# Varying a minibinder against a Knr4/Smi1-like protein

The starting design was a 63-residue minibinder that laid two helices against a Knr4/Smi1-like domain-containing protein from Gammaproteobacteria. All structures here came from modelling, and their effects on binding were computed rather than measured.

Target sequence: MDFDAFKELVEKTKNDHPVWFGMESDEIPDEAAVTEAEGKLGAELPADYINFIFEYGGGYFSFSNVFSLEERSDWNLVDLNYKYDAIRNGYVLISENGSGDFYGFKVVNGVCDSKIYFYDHEVETWQDSTHSNLFDYLEKFALSN

Starting design: SEEARRKVYAEAMEALAELNKLKELTRGQKQQLFIELIAGIAAGVPEGEKAVEELREILKANQ

Predicted starting complex, target first:
């Protein structure tokens, strides 16, 4: 789905289930924070991620999480990607399930693909998640019960 | 009733506000407690009331 459709879905979900948004999001970043993060990652972030983070901040997001650009966040995108050395493996991590698995973008020639990939910690491999973009991923994992 | 359901939601929102501020738990631990609360609320009013109580007990134990 595109970002306009995603925003409509989020508003409907907030109206139907306000308690699903009871965990406080991280701070909305400015454009300088995006530029700095891309420089530290060595990759351009997808427009879908940038649009999401400027609207919603990141951190907690209903039943899921999206790594943020808030400097002191435990879910800081740059910090977690350095901690797990994901860029060396050709990925940018953007969400986790708390069991050691990650979701992320594949990096091709310094640019993130919009498709979501899944890291399975038990087999230590990246796999196709069948989600064509961030918003399809979040519809399933954050905005459905 | 709808009134009882609204009360559970209001109490859940208050407990989540306290959970957000709690420094002794990791964000992953907080997310798990959040998911358990919502599962209880989805199960019905009595289950939601119990889930809120259980979260409140955890909040007290970590203050």
């Amino acid at each position: 789905m595109d970002f306009d459709a995603f925003k409509e879905l989020v508003e409907k979900t907030k109206n139907d289930h306000p308690v699903w948004f009871g965990m406080e999001s991280d701070e909305i970043p400015d454009e300088a924070a995006v530029t700095e993060a891309e420089g530290k990652l060595g990759a351009e972030l997808p427009a879908d991620y940038i649009n999401f983070i400027f609207e919603y901040g990141g951190g907690y997001f209903s039943f899921s999480n999206v790594f943020s650009l808030e400097e002191r966040s435990d879910w800081n995108l740059v910090d977690l990607n350095y901690k797990y050395d994901a860029i060396r493996n050709g990925y940018v991590l953007i969400s986790e399930n708390g069991s050691g698995d990650f979701y992320g973008f594949k990096v091709v020639n310094g640019v993130c693909d919009s498709k979501i990939y899944f890291y399975d910690h038990e087999v230590e491999t990246w796999q196709d998640s069948t989600h064509s973009n961030l918003f399809d991923y979040l519809e399933k994992f954050a905005l459905s019960n | 009733s709808e009134e009882a359901r609204r009360k559970v939601y209001a109490e859940a929102m208050e407990a989540l506000a306290e959970l957000n501020k709690l420094k002794e738990l990791t964000r992953g631990q907080k997310q798990q407690l959040f998911i358990e609360l919502i599962a209880g609320i989805a199960a019905g009013v009595p289950e939601g009331e119990k889930a809120v109580e259980e979260l409140r007990e955890i909040l007290k134990a970590n203050q």

On the binder's first helix, M13, L16, L19 and N20 lay along the target stretch from V19 to E24. On the second, R27 and Q31 formed hydrogen bonds with target loops, while K30, F34 and I38 covered a largely nonpolar patch around target W20, M23 and F63.

Each round was compared with the baseline, the best design up to that point. Residues belong to the binder unless marked as the target's.

## The two contact helices

Round 1 combined R27V+Q31R and ranked far lower than the start. R27 had formed a salt bridge with target D26, and Q31 had hydrogen-bonded to target N65 and the backbone of target F63 and S64. The variant could not be placed reliably. Disruption of this polar network was a plausible cause, though neither replacement could be blamed alone.

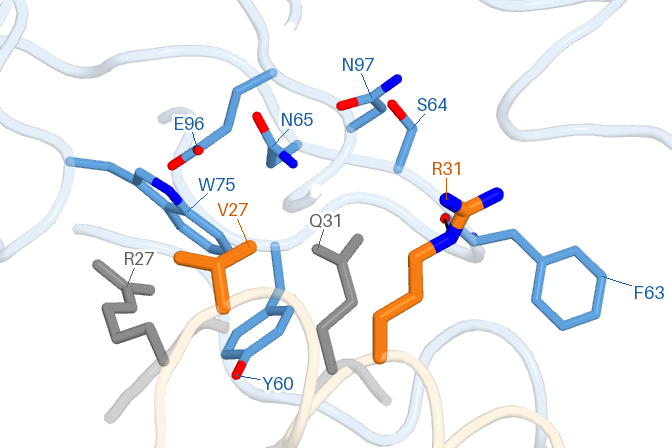
R27V+Q31R near target Y60, F63, S64, N65 and W75, with old side chains in gray, new ones in orange and target residues in blue. The close-ups each come from a single predicted structure, whose polar contacts are dashed; the text follows the consensus of the predictions, so the two can differ.

In round 2, A12R was predicted to impair binding severely. A12 had only grazed target V19, and the variant had no dependable binding position. A long, charged side chain may have been hard to accommodate at this edge.

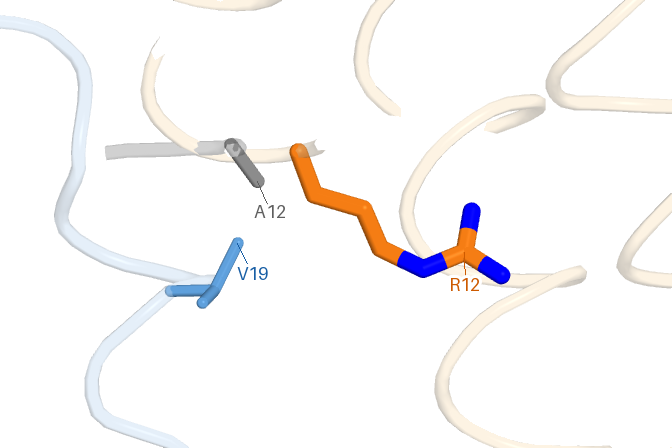
A12R beside target V19.

K30Q+I38A, in round 3, brought a large predicted loss. K30 had rested on target M23, and I38 on target V19, W20 and F63. Both side chains became shorter, but without a trustworthy model of the new complex, their separate effects remained unclear.

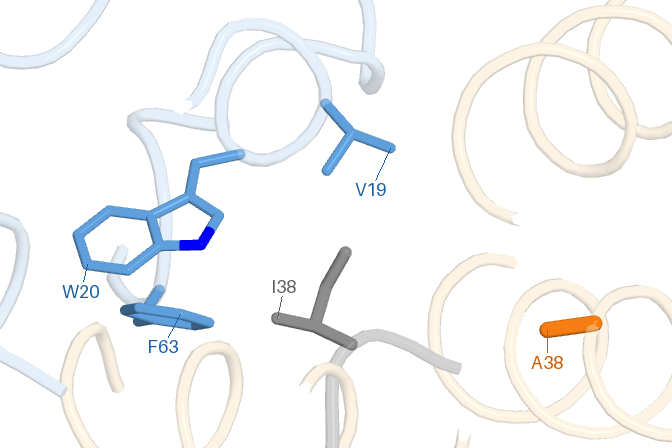
I38A, overlaid on the baseline's pose, with target V19, W20 and F63.

## The rim beside target F63

Round 4 tested I35M, which was predicted to be harmless but no improvement. Methionine settled against target F63, which isoleucine had hardly reached, while R27 lost its hydrogen bond to target S73. These changes may have offset each other, and the baseline kept I35.

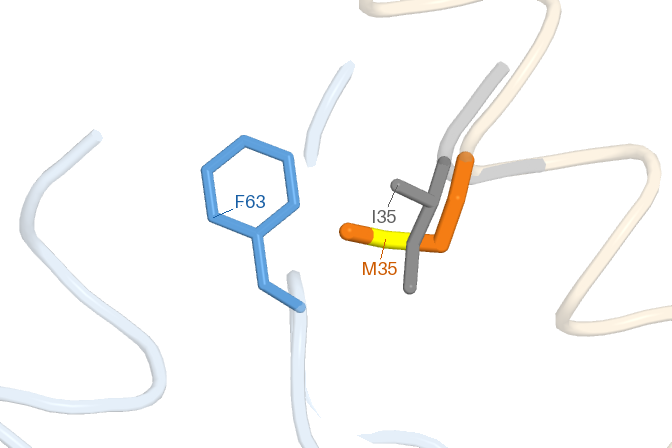
I35M beside target F63.

I35Y ranked lower in round 5. Tyrosine lay against target F63 and S64 and hydrogen-bonded to their backbone. However, Q31 lost its bonds to target S64 and N65, and R27 its bond to target S73. The ring seemed to compete for a loop that Q31 already held, so its new contacts came at a price.

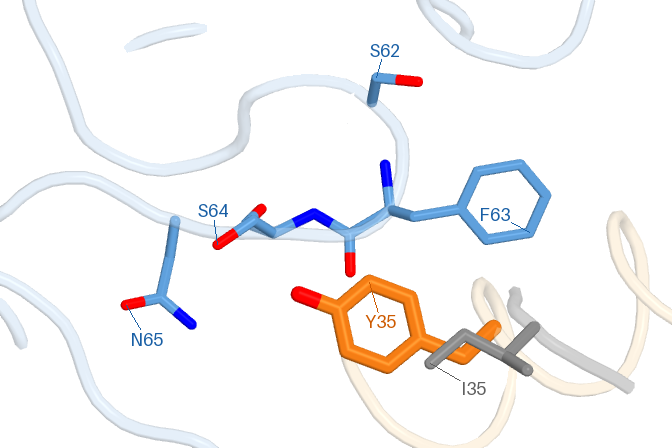
I35Y with target S62, F63, S64 and N65.

## Polar contacts with the target loops

For N20R, in round 6, the predicted loss was large. Arginine stayed against target M23 and E24 and gained a salt bridge with the latter, but gave up asparagine's hydrogen bonds to the backbone of target G22 and E24. Those closely fitted bonds apparently mattered more than a charge pair.

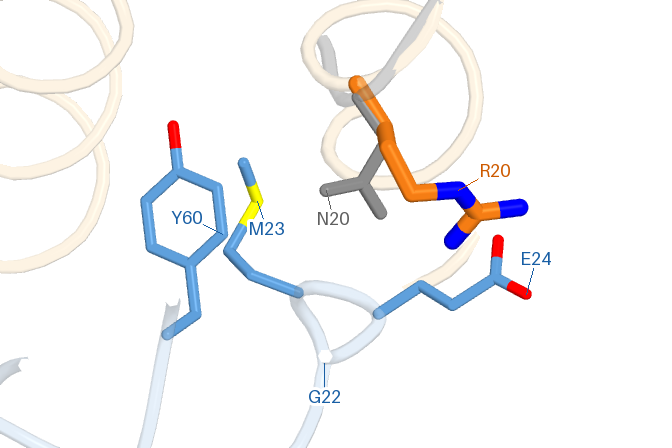
N20R with target G22, M23, E24 and Y60.

Round 7 paired R27E+Q31N and ranked far below the baseline. No convincing complex emerged. Glutamate would have brought negative charge near target D26 and D74, while asparagine, one carbon shorter than glutamine, might not have reached the target loop around S64. Either could have contributed.

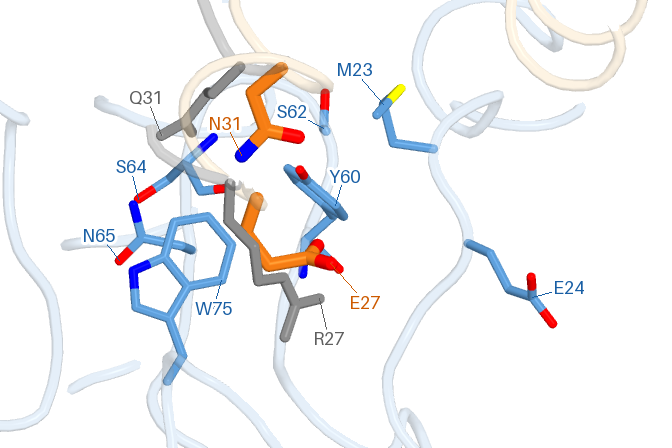
R27E+Q31N, overlaid on the baseline's pose, near target E24, Y60, S64, N65 and W75.

## The nonpolar patch and its edges

L16I+F34E was predicted to be very harmful in round 8. L16 had touched target G22, and F34 had nestled among target W20, M23, S62 and F63. The variant's placement was uncertain. Burying a carboxylate in that patch would probably be costly, although the altered branching at position 16 could also have mattered.

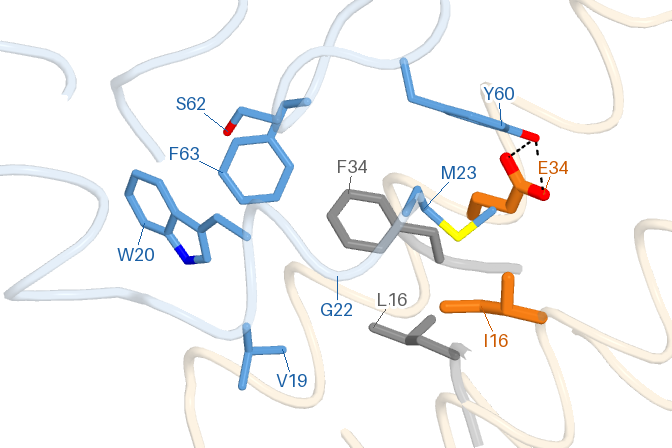
L16I+F34E with target W20, G22, M23, S62 and F63.

Round 9, A12G+I41H, also ranked far lower. Both original residues had merely brushed target V19, so their contacts did not explain why the variant lacked a reliable pose. Glycine's tendency to weaken helices was one possibility.

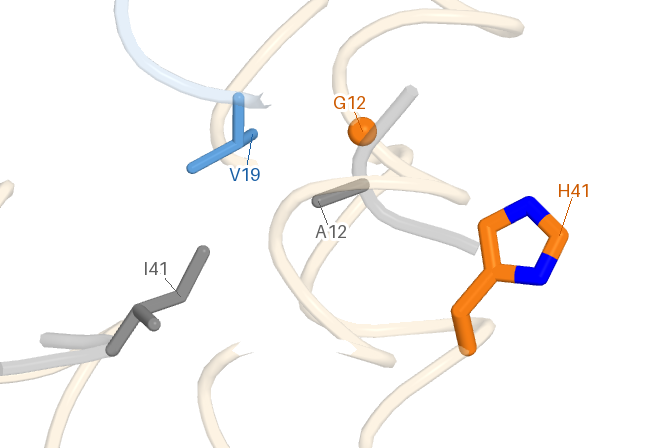
A12G+I41H, overlaid on the baseline's pose, beside target V19.

With L19Y+A42V, round 10 produced another large predicted loss. L19 had leaned on target M23, while A42 had scarcely met target N145. The bulkier replacements might have crowded the interface or the binder's own fold, but the modelled complex was too uncertain to tell.

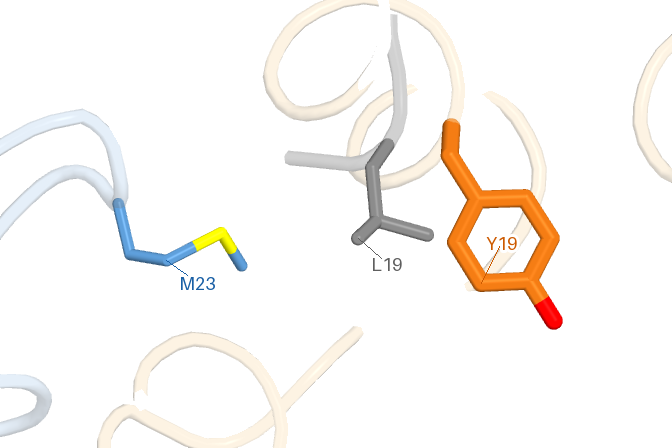
L19Y, overlaid on the baseline's pose, beside target M23.

In round 11, M13Y+F34I was predicted to impair binding sharply. M13 had covered target V19 and G22, and F34 had filled the space by target W20 and F63. No credible arrangement was found for the variant. Losing the flat ring at position 34, adding one at position 13, or both may have spoiled the fit.

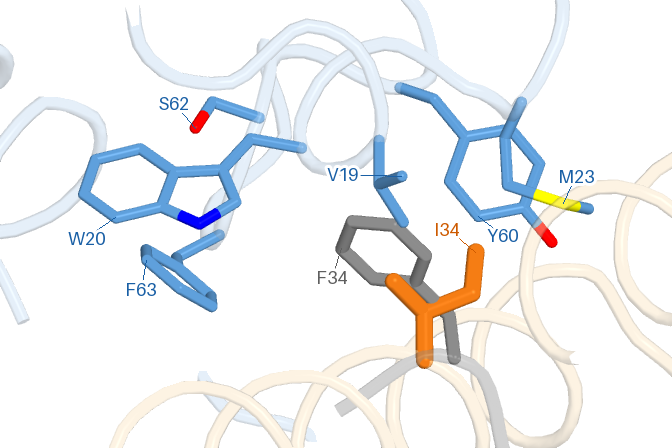
F34I among target V19, W20, M23, Y60, S62 and F63.

## Around target Y60 and W75

Round 12 introduced R27Q, which ranked far higher and became the baseline. Glutamine exchanged the salt bridge with target D26 for a hydrogen bond. It preserved the bonds to target S73 and Y60 and the packing against target Y60, D74 and W75, and added hydrogen bonding with target D74 through backbone atoms. The shorter, neutral amide can both donate and accept hydrogen bonds, and it probably fitted these loops better than arginine, despite their acidic residues.

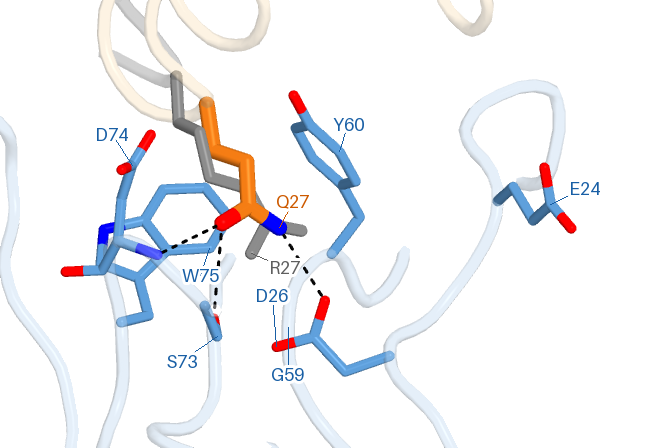
R27Q with target D26, Y60, S73, D74 and W75.

Added to that baseline in round 13, L19V+Q31F ranked far lower. Valine still touched target M23, phenylalanine lay against target Y60, F63, S64 and W75, and I35 gained contact with target F63. The hydrogen bonds of Q31 were gone, however. Extra packing seemed a poor substitute for them, though the smaller residue at position 19 may have shared the blame.

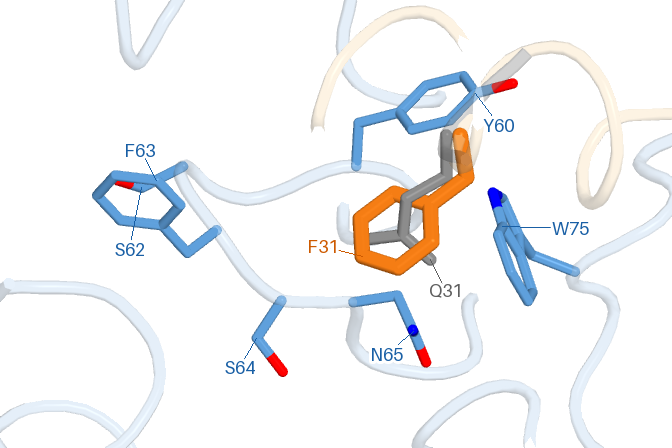
Q31F with target Y60, S62, F63, S64, N65 and W75.

Q29E left the ranking essentially unchanged in round 14 and was not kept. Neither residue made lasting contact with the target, which likely explained why the added charge was tolerated.

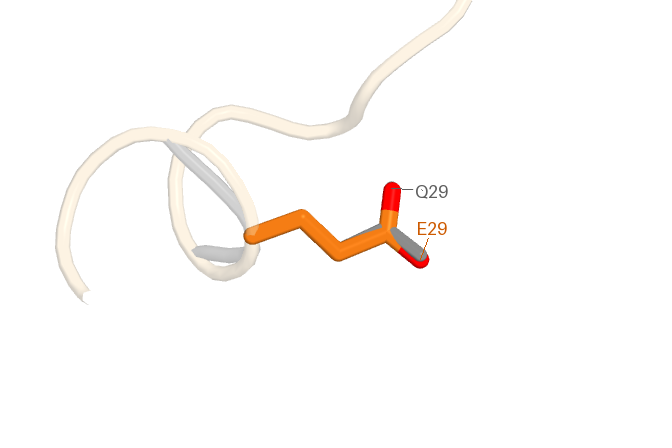
Q29E, with no target residue near enough to be drawn.

## Along the target's exposed backbone

Round 15 tried N20M, at a large predicted loss. Methionine's side chain could not reproduce asparagine's hydrogen bonds to the backbone of target G22 and E24, and the variant found no well-defined position. Together with N20R, this suggested that the site depended on a short polar group.

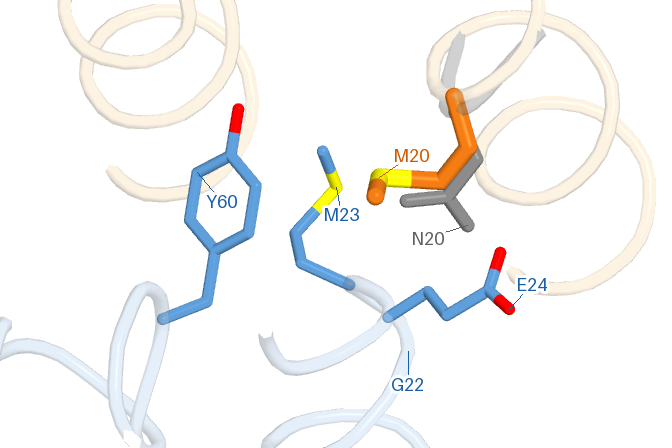
N20M, overlaid on the baseline's pose, with target G22, M23, E24 and Y60.

Q31T was predicted to be very harmful in round 16. Q31 had rested on target Y60 and W75 while bonding to the target loop from F63 to N65. The new pose was unreliable, but threonine, although polar, was probably too short to span that space.

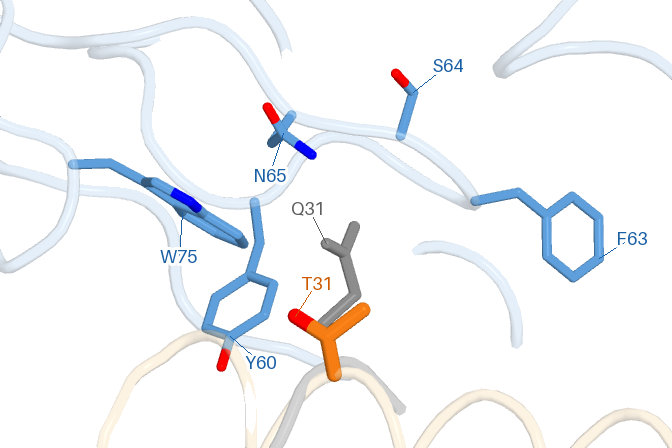
Q31T with target Y60, F63, S64, N65 and W75.

## The edge beside target V19

In round 17, I38N+I41L was predicted to improve binding, and both replacements were kept. N38 stayed against target F63 but no longer packed against target V19 and W20, and L41 only skimmed target V19, as I41 had. Elsewhere, Y9 met target V19 and K30 met target Y60, while Q31 lost its bond to the backbone of target F63. A small resettling of the binder may have been responsible, but the contacts gave no clear explanation, and neither replacement was tested alone.

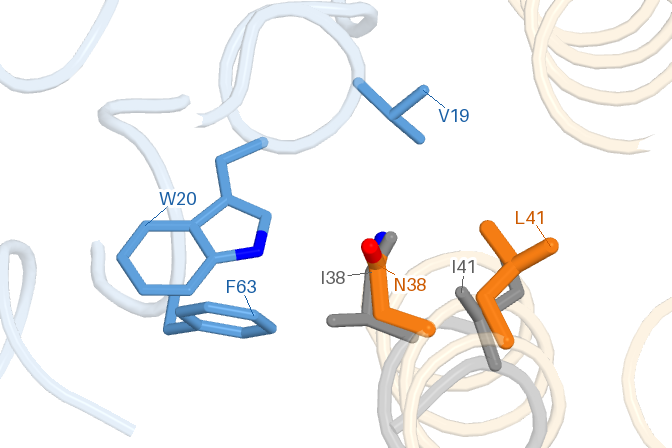
I38N+I41L with target V19, W20 and F63.

## The whole interface

The best design carried R27Q+I38N+I41L. It ranked far higher than the start, and its interface was modelled with confidence.

Final design: SEEARRKVYAEAMEALAELNKLKELTQGQKQQLFIELNAGLAAGVPEGEKAVEELREILKANQ

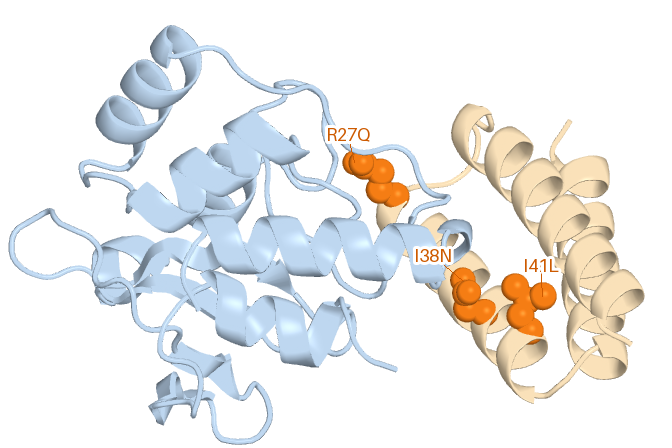
The final complex, with the target in pale blue, the binder in pale orange and the side chains of R27Q+I38N+I41L as orange spheres.

Against this target, the predictions favored neutral amides of suitable length facing the loops: N20 for the backbone of target G22 and E24, Q27 for target D26, S73 and D74, and Q31 for target S64 and N65. Beside these, they favored keeping aromatic F34 on the patch around target W20, M23 and F63, flanked by nonpolar M13, L16 and L19, although that evidence came only from paired replacements. N38 and L41 were favored as a pair, while glutamate at position 29 and methionine at position 35 were tolerated.

The predictions argued against arginine at position 12, tyrosine at position 35 and, less directly, acidic residues at positions 27 and 34. Above all, they disfavored trading the hydrogen bonds of N20 or Q31 for a salt bridge or extra nonpolar contact.